Student: The target is a DUF2479 domain-containing protein from Eubacteriales, possibly just one domain of it. Its site combines strands and loops with a long helical stretch.

Target sequence: MKINEIKALDYQTDGDLLTIPFAETSVEAVLALDSAVLTVKTDAGDPVEVLAGYALKTATVAAADPTSVTAVYTRAVDGTAAALDTISARLVESEKENKLLKAQVSAATERSDFIEDCIAEMAVQVYNDEV

Starting minibinder, 79 residues: GREELERKLRALRRFLRKLRAQMMEVFGQWQAVRARAEAGENDPLVQRQRAILSKAFIQLHGQYMETKARAEEVREALS

Computed backbone of the complex, before any changes:
């Protein structure tokens, strides 16, 4: 398989950690890799998975084979910390809002136009924040 | 042939669902981090998290639009 155009033997998730044993590469290539979105492709080039919001924690080069580089990534926001931050952000009635938003998303999964409108709204907010 | 195009369309639609799920998750995290930044947290960690999540969403959105266009091309080829 390939992940962001670098040969990978596998990928494994364990909580907030993602481990990728890269092959036929260099530590320099792995350090330069943009990991904001990691796209998993088959050897034929077909995308089959996407892993987003990771940052490189370590890159380990095998002593006997400098083209074998194991990368460990962490989520940019800890899944537990993200849940606590949502509650701790003092969204005072956020438990009710959060449940309502989740219900709205579930009800919309069958509606292509509504999903597209939600995606467009999210994009507008993110792009405007980038300035 | 037709069978190959139908398989390709199903694979593209499956990947679109994964992209949508990732965009929703990343956006939720981005909102939480943005709220922390607006509350006056000028922590370097918050700044880094915000930058990573913004970049991730923008890239996911780009892949989503590209994959959606490809799926439409295949669908039209089947009609």
């Amino acid at each position: 398989m390939k992940i962001n155009e670098i040969k990978a033997l596998d990928y494994q998730t364990d909580g907030d950690l993602l481990t990728i044993p890269f092959a036929e590469t260099s530590v320099e290539a792995v350090l330069a890799l943009d990991s904001a979105v990691l796209t998993v492709k088959t050897d034929a080039g077909d995308p089959v998975e996407v892993l987003a919001g990771y940052a490189l924690k370590t890159a380990t080069v095998a002593a006997a084979d400098p083209t074998s580089v194991t990368a460990v990534y962490t989520r940019a926001v800890d899944g537990t910390a993200a849940a606590l931050d949502t509650i701790s952000a003092r969204l005072v009635e956020s438990e009710k809002e959060n449940k309502l938003l989740k219900a709205q998303v579930s009800a919309a999964t069958e509606r292509s136009d509504f999903i597209e409108d939600c995606i467009a709204e999210m994009a507008v907010q993110v792009y405007n924040d980038e300035v | 042939g037709r069978e190959e195009l139908e398989r390709k369309l199903r694979a593209l639609r499956r990947f679109l669902r994964k992209l949508r799920a990732q965009m929703m998750e990343v956006f939720g995290q981005w909102q939480a981090v943005r709220a922390r930044a607006e509350a006056g947290e000028n922590d370097p960690l918050v700044q880094r998290q915000r930058a990573i999540l913004s970049k991730a969403f923008i890239q996911l959105h780009g892949q989503y639009m590209e994959t959606k266009a490809r799926a439409e091309e295949v669908r039209e080829a089947l009609s």

How do they meet?

Tutor: The binder's two helices lie against the target's strands around V37 and V50, and its helical stretch around I119 to V126. Every structure and outcome here comes from computation rather than measurement.

Student: How would you categorise the binder mutation Q29D?

Tutor: Affinity-enhancing, by prediction. On helix 1, Q29 only grazes target R75, whereas D29 forms a salt bridge with it and rests against target V77. Charge pairing plausibly explains the gain, and this becomes the baseline.

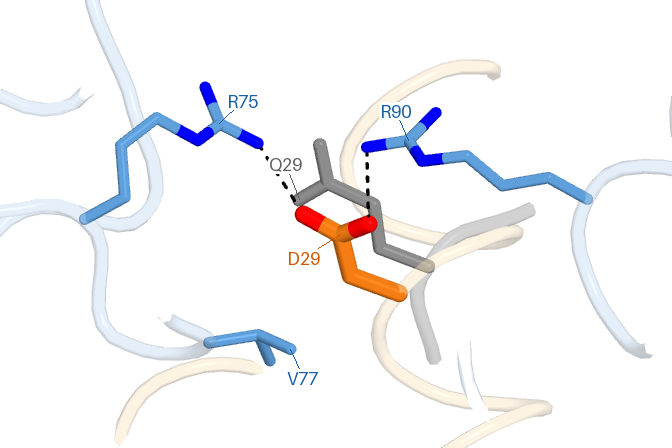
Q29D near target R75, V77 and R90, with the old side chain gray, the new one orange and target residues blue. Each close-up shows one of several predicted models, with close polar atoms joined by dashes; a bond that most other predictions lack is treated as absent in the text.

Student: Is Q22L/E25L/F57R worth pursuing?

Tutor: No, it is predicted to bind far worse, with no reliable pose. It removes Q22's hydrogen bond to the target's A52 backbone, E25's salt bridge to target R75, and F57's hydrophobic contact with target M122, A123 and V126. Any of these losses could matter.

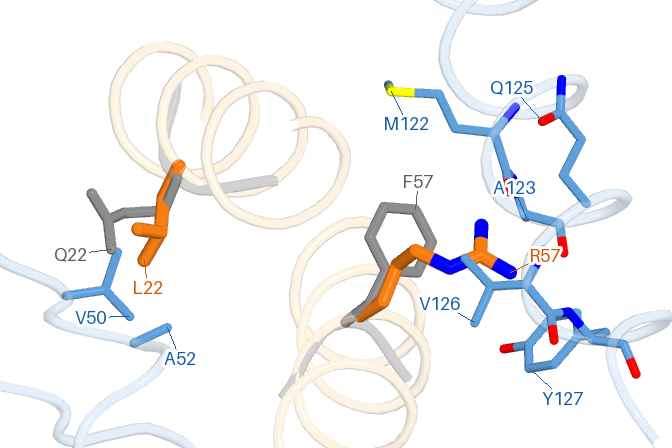
Q22L and F57R overlaid on the earlier pose, near target V50, A52, M122 and V126.

Student: What does Q22K/K55D/Q59L do to the interaction?

Tutor: It loosens it greatly in the model. The binder shifts, losing the bond to target A52 and, on helix 2, both K55's salt bridge and Q59's hydrogen bond to target D34. The remaining packing apparently cannot compensate.

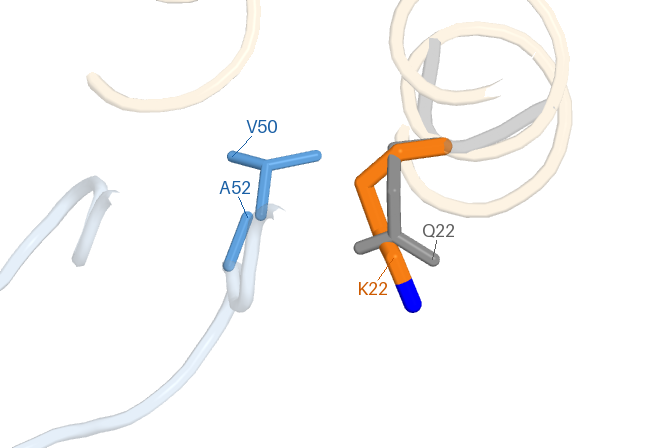
Q22K beside target V50 and A52, with the old binder overlaid on the new pose.

Student: Were the binder to carry F15L/K68R, how would it fare?

Tutor: Likely far worse than the baseline, and its placement is uncertain. F15 covers target P47 through V50, while K68 pairs with target E116. Arginine keeps the charge, so losing the broad aromatic ring is the likelier cause, though unproven.

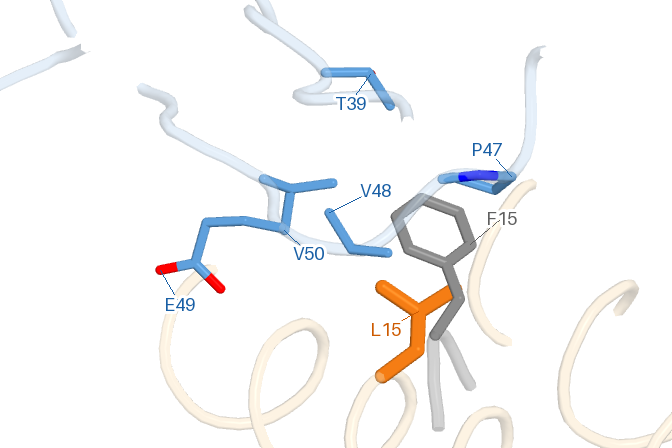
F15L beside target T39 and P47 through V50.

Student: How would you categorise Q31V/A56L?

Tutor: Strongly affinity-reducing, by prediction, with no dependable pose. Q31 only brushes the target, and A56 sits close to target A36, V37, A52 and G53. Leucine might crowd that space.

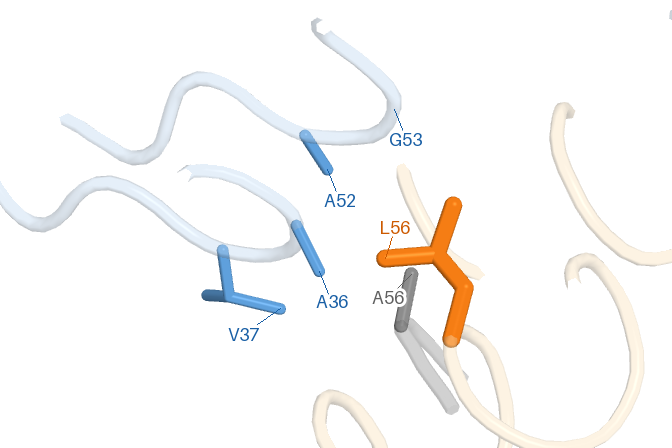
A56L among target A36, V37, A52 and G53.

Student: Is R34E/R50T/F57Y worth pursuing?

Tutor: Yes, it is predicted to bind better, and all three mutations join the baseline. R34 and R50 give up salt bridges to target D129 as the pose shifts. E34 now pairs with target K102, T50 lies against that lysine, and Y57 leaves the target's M122 patch to graze I115. This arrangement may suit the helical stretch better, but no single mutation can take the credit.

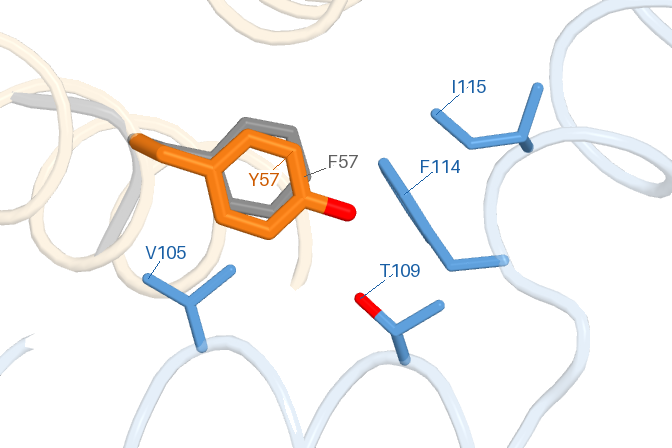
F57Y near target V105, T109, F114 and I115, with the old binder overlaid on the new pose.

Student: Say what A37E/P44Y/L53M does to the interaction.

Tutor: It is predicted to loosen it greatly. Position 37 still has no steady partner, Y44 gains a hydrogen bond to target T86, and position 53 moves from target A76 to G53. The accompanying shift in pose may outweigh the added bond.

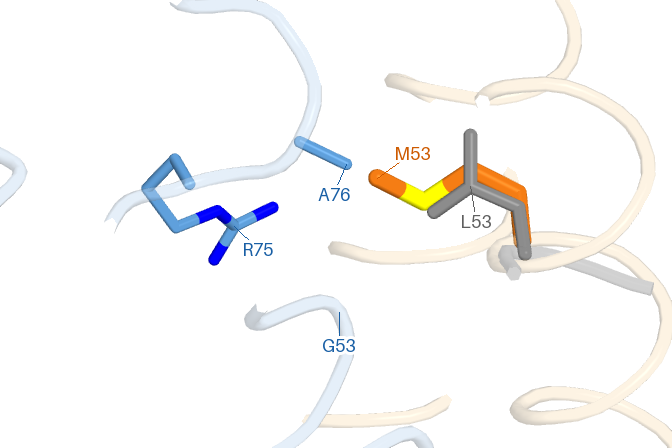
L53M near target G53, R75 and A76.

Student: How would F15M/R20K/Q22E fare?

Tutor: Likely far worse than the baseline. The binder moves and position 20 loses target M122, yet M15 and E22 keep their predecessors' contacts. The contacts hardly explain so large a drop.

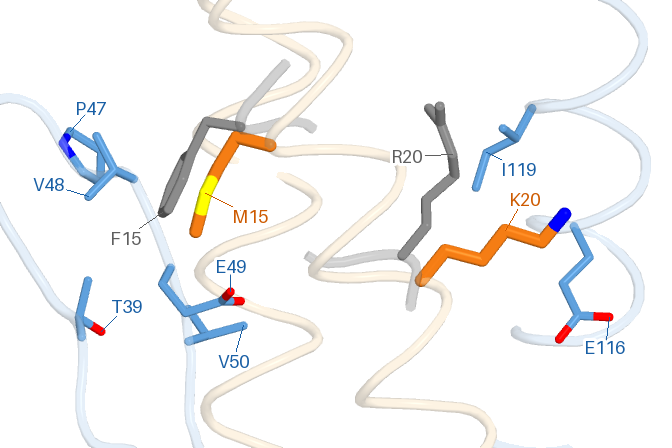
F15M and R20K with target P47 through V50, E116 and I119.

Student: Which category fits Q49Y?

Tutor: Affinity-reducing, in the model. On helix 2, Q49 hydrogen-bonds to the target backbone at A76 and V77. Tyrosine instead leans on target A76 and G79 in a shifted pose, suggesting that this loop prefers an amide partner to extra bulk.

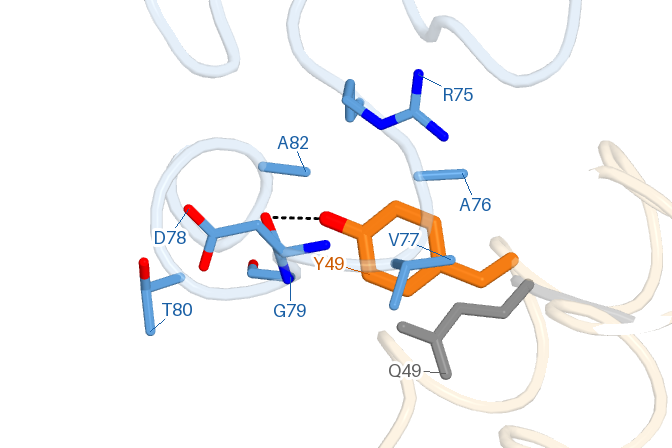
Q49Y beside target R75 through T80.

Student: Is E25R/S54T worth pursuing?

Tutor: Yes, predicted binding improves, and both mutations enter the baseline. T54 settles against target L101 and V105, which serine only skims. R25 lies along target R75, replacing a salt bridge with neighbouring positive charges. Threonine's extra methyl may supply the gain, but this trial cannot separate the two.

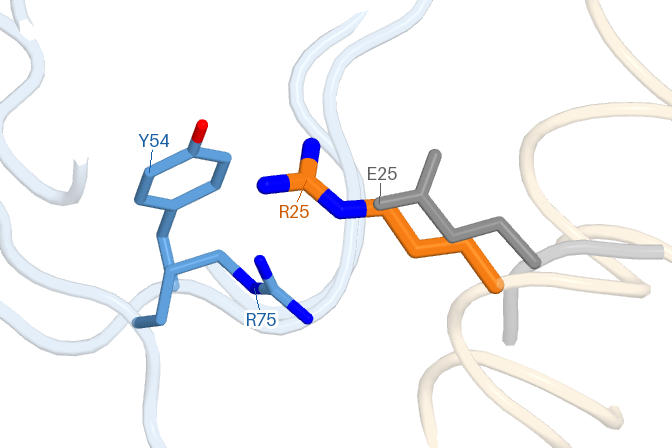
E25R beside target Y54 and R75.

Student: What does F15M/D29M/I58F do to the interaction?

Tutor: It loosens it sharply, by prediction. M15 keeps the same neighbours, but M29 cannot form the salt bridge to target R75, and F58 loses isoleucine's contact with target L101 and Q104 as the binder shifts. Both losses may contribute.

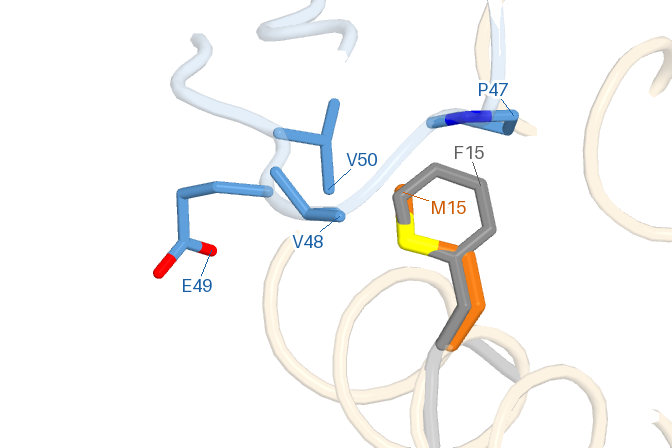
F15M beside target P47 through V50, with the old binder overlaid on the new pose.

Student: Were the binder to carry K18H, how would it fare?

Tutor: Likely worse than the baseline. Histidine trades lysine's salt bridge with target E49 for a hydrogen bond to the target's V50 backbone. The pose changes, and binder Q22 loses its backbone bond. Lysine's reach and charge seem more useful here.

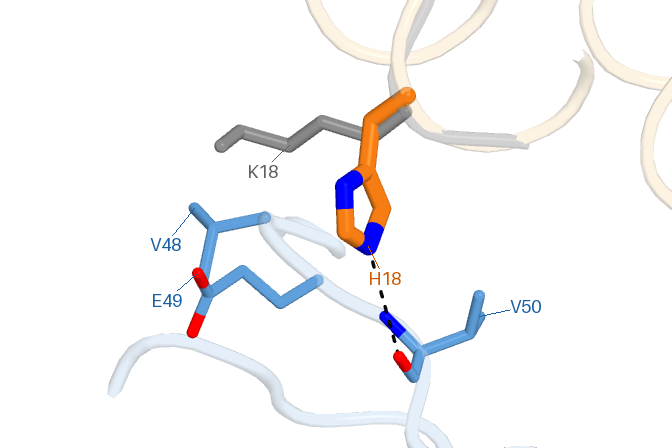
K18H beside target V48, E49 and V50, with the old binder overlaid on the new pose.

Student: Categorise D29M/Q49E.

Tutor: Strongly affinity-reducing, as computed. Both positions still touch target V77, but the salt bridge to target R75 and the bonds to the loop backbone disappear. Unlike glutamine, charged glutamate cannot donate a hydrogen bond, which may matter. The shifted binder also loses its pairing with target K102.

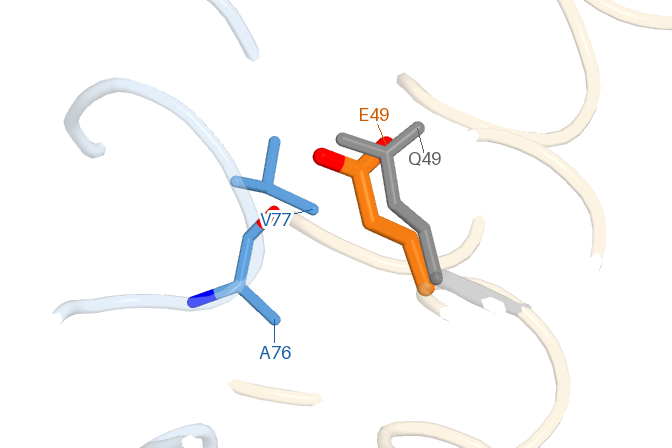
Q49E beside target A76 and V77, with the old binder overlaid on the new pose.

Student: Is Q22L/H61S/K68E worth pursuing?

Tutor: No, it is expected to bind far worse. L22 covers target V50 through A52 but cannot hydrogen-bond to their backbone, and binder D29 loses its salt bridge as the pose moves. H61 and K68 have only glancing contacts to lose, so suspicion leans toward Q22L.

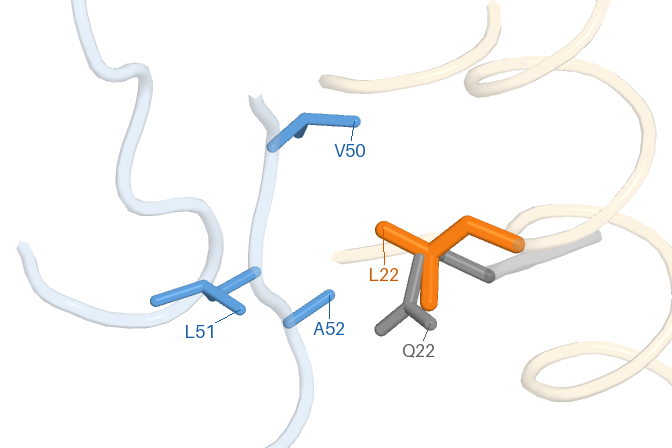
Q22L beside target V50, L51 and A52.

Student: Say what V33I/Q47N/R75F does to the interaction.

Tutor: It loosens it in the model. I33 keeps contact with target V77, N47 still only grazes the target near N98, and the binder's own position 75 has no steady partner either way. These contacts offer no clear reason.

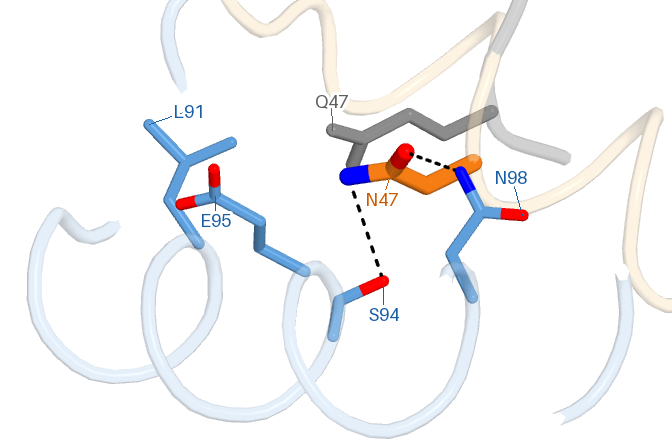
Q47N near target L91, S94, E95 and N98.

Student: How would R20K/D29M fare?

Tutor: Likely worse than the baseline. Position 20 moves from target I119 to C118 and E121, binder V33 leaves target V77, and M29 forfeits the salt bridge to target R75. That again hints at aspartate's value.

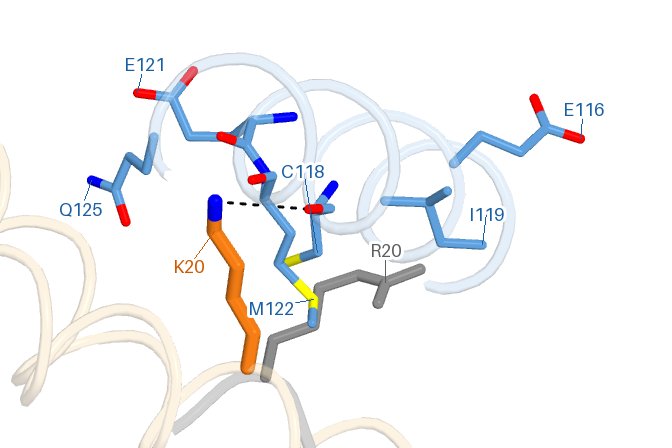
R20K near target C118, I119 and E121.

Student: Which category fits R17L/V26E?

Tutor: Strongly affinity-reducing, by prediction. L17 gains contact with target M122 and Q125, while E26 stays against target A52, as valine does. Partly burying a charge beside that alanine could be costly, though the trial does not isolate it.

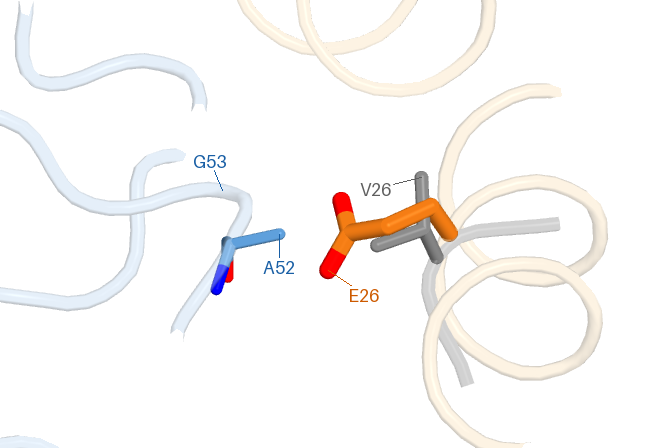
V26E beside target A52 and G53.

Student: Is D29Q/W30F/Q59E worth pursuing?

Tutor: No, modelled binding is far worse. Q29 loses the salt bridge to target R75, and the smaller F30 loses tryptophan's hold on target K102 and V105. E59 replaces a hydrogen bond to target D34 with probable charge repulsion. Each could hurt.

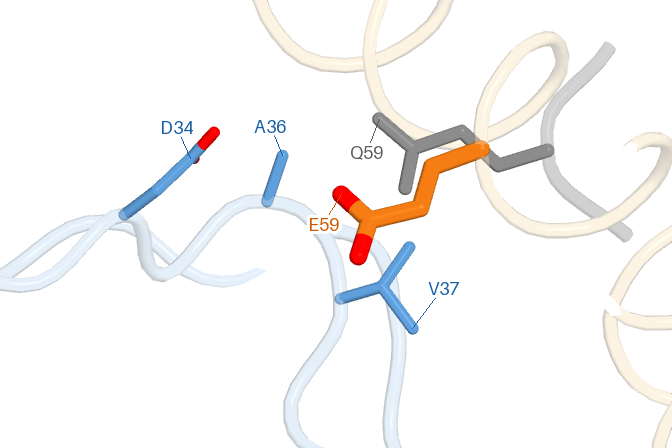
Q59E beside target D34, A36 and V37.

Student: What does L53V/A56D do to the interaction?

Tutor: It is predicted to loosen it. The shorter V53 loses target A76, while D56 gains a hydrogen bond to the target's G53 backbone. The binder shifts, breaking E34's salt bridge to target K102 and Q59's bond to target D34, which may outweigh that gain.

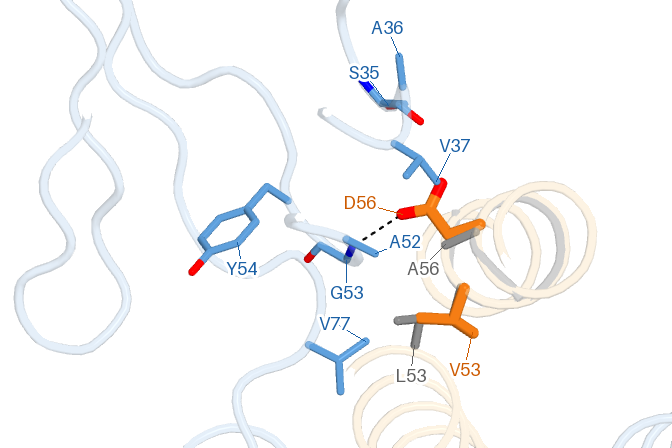
A56D and L53V near target V37, A52, G53 and V77, with the old binder overlaid on the new pose.

Student: Which design comes out best overall?

Tutor: The one carrying E25R/Q29D/R34E/R50T/S54T/F57Y. It is predicted to bind far better than the start, with a confidently modelled interface.

Final sequence: GREELERKLRALRRFLRKLRAQMMRVFGDWQAVEARAEAGENDPLVQRQTAILTKAYIQLHGQYMETKARAEEVREALS

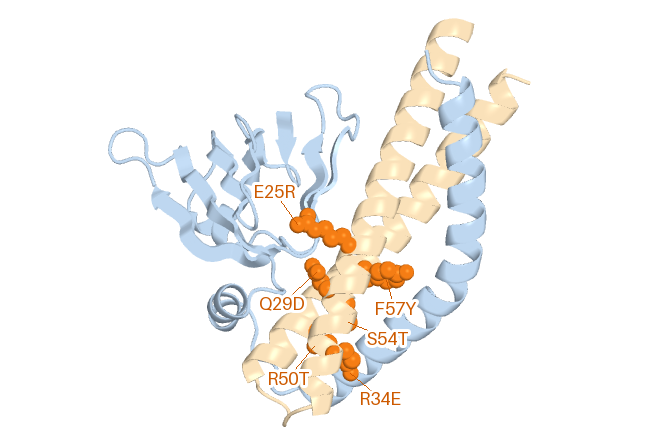
The final complex, with the target pale blue, the binder pale orange and side chains that differ from the start as orange spheres.

Student: So what does this target want from a binder?

Tutor: Along the target's strands, the predictions favor hydrophobic side chains at binder F15, L19, V26 and L60, edged by polar partners: K18 for target E49, Q22 for the target's A52 backbone, and K55 and Q59 for target D34. Around target R75 to V77, they favor an acid at binder 29 and an amide at 49. On the helical stretch, they favor binder E34 opposite target K102, with binder W30, T54 and I58 covering the surface around target L101 and V105.

They discourage trading salt bridges or backbone hydrogen bonds for bulk, and putting acids at binder 26, 56 or 59. Only positions 18, 29 and 49 are tested singly, so the other preferences are more tentative.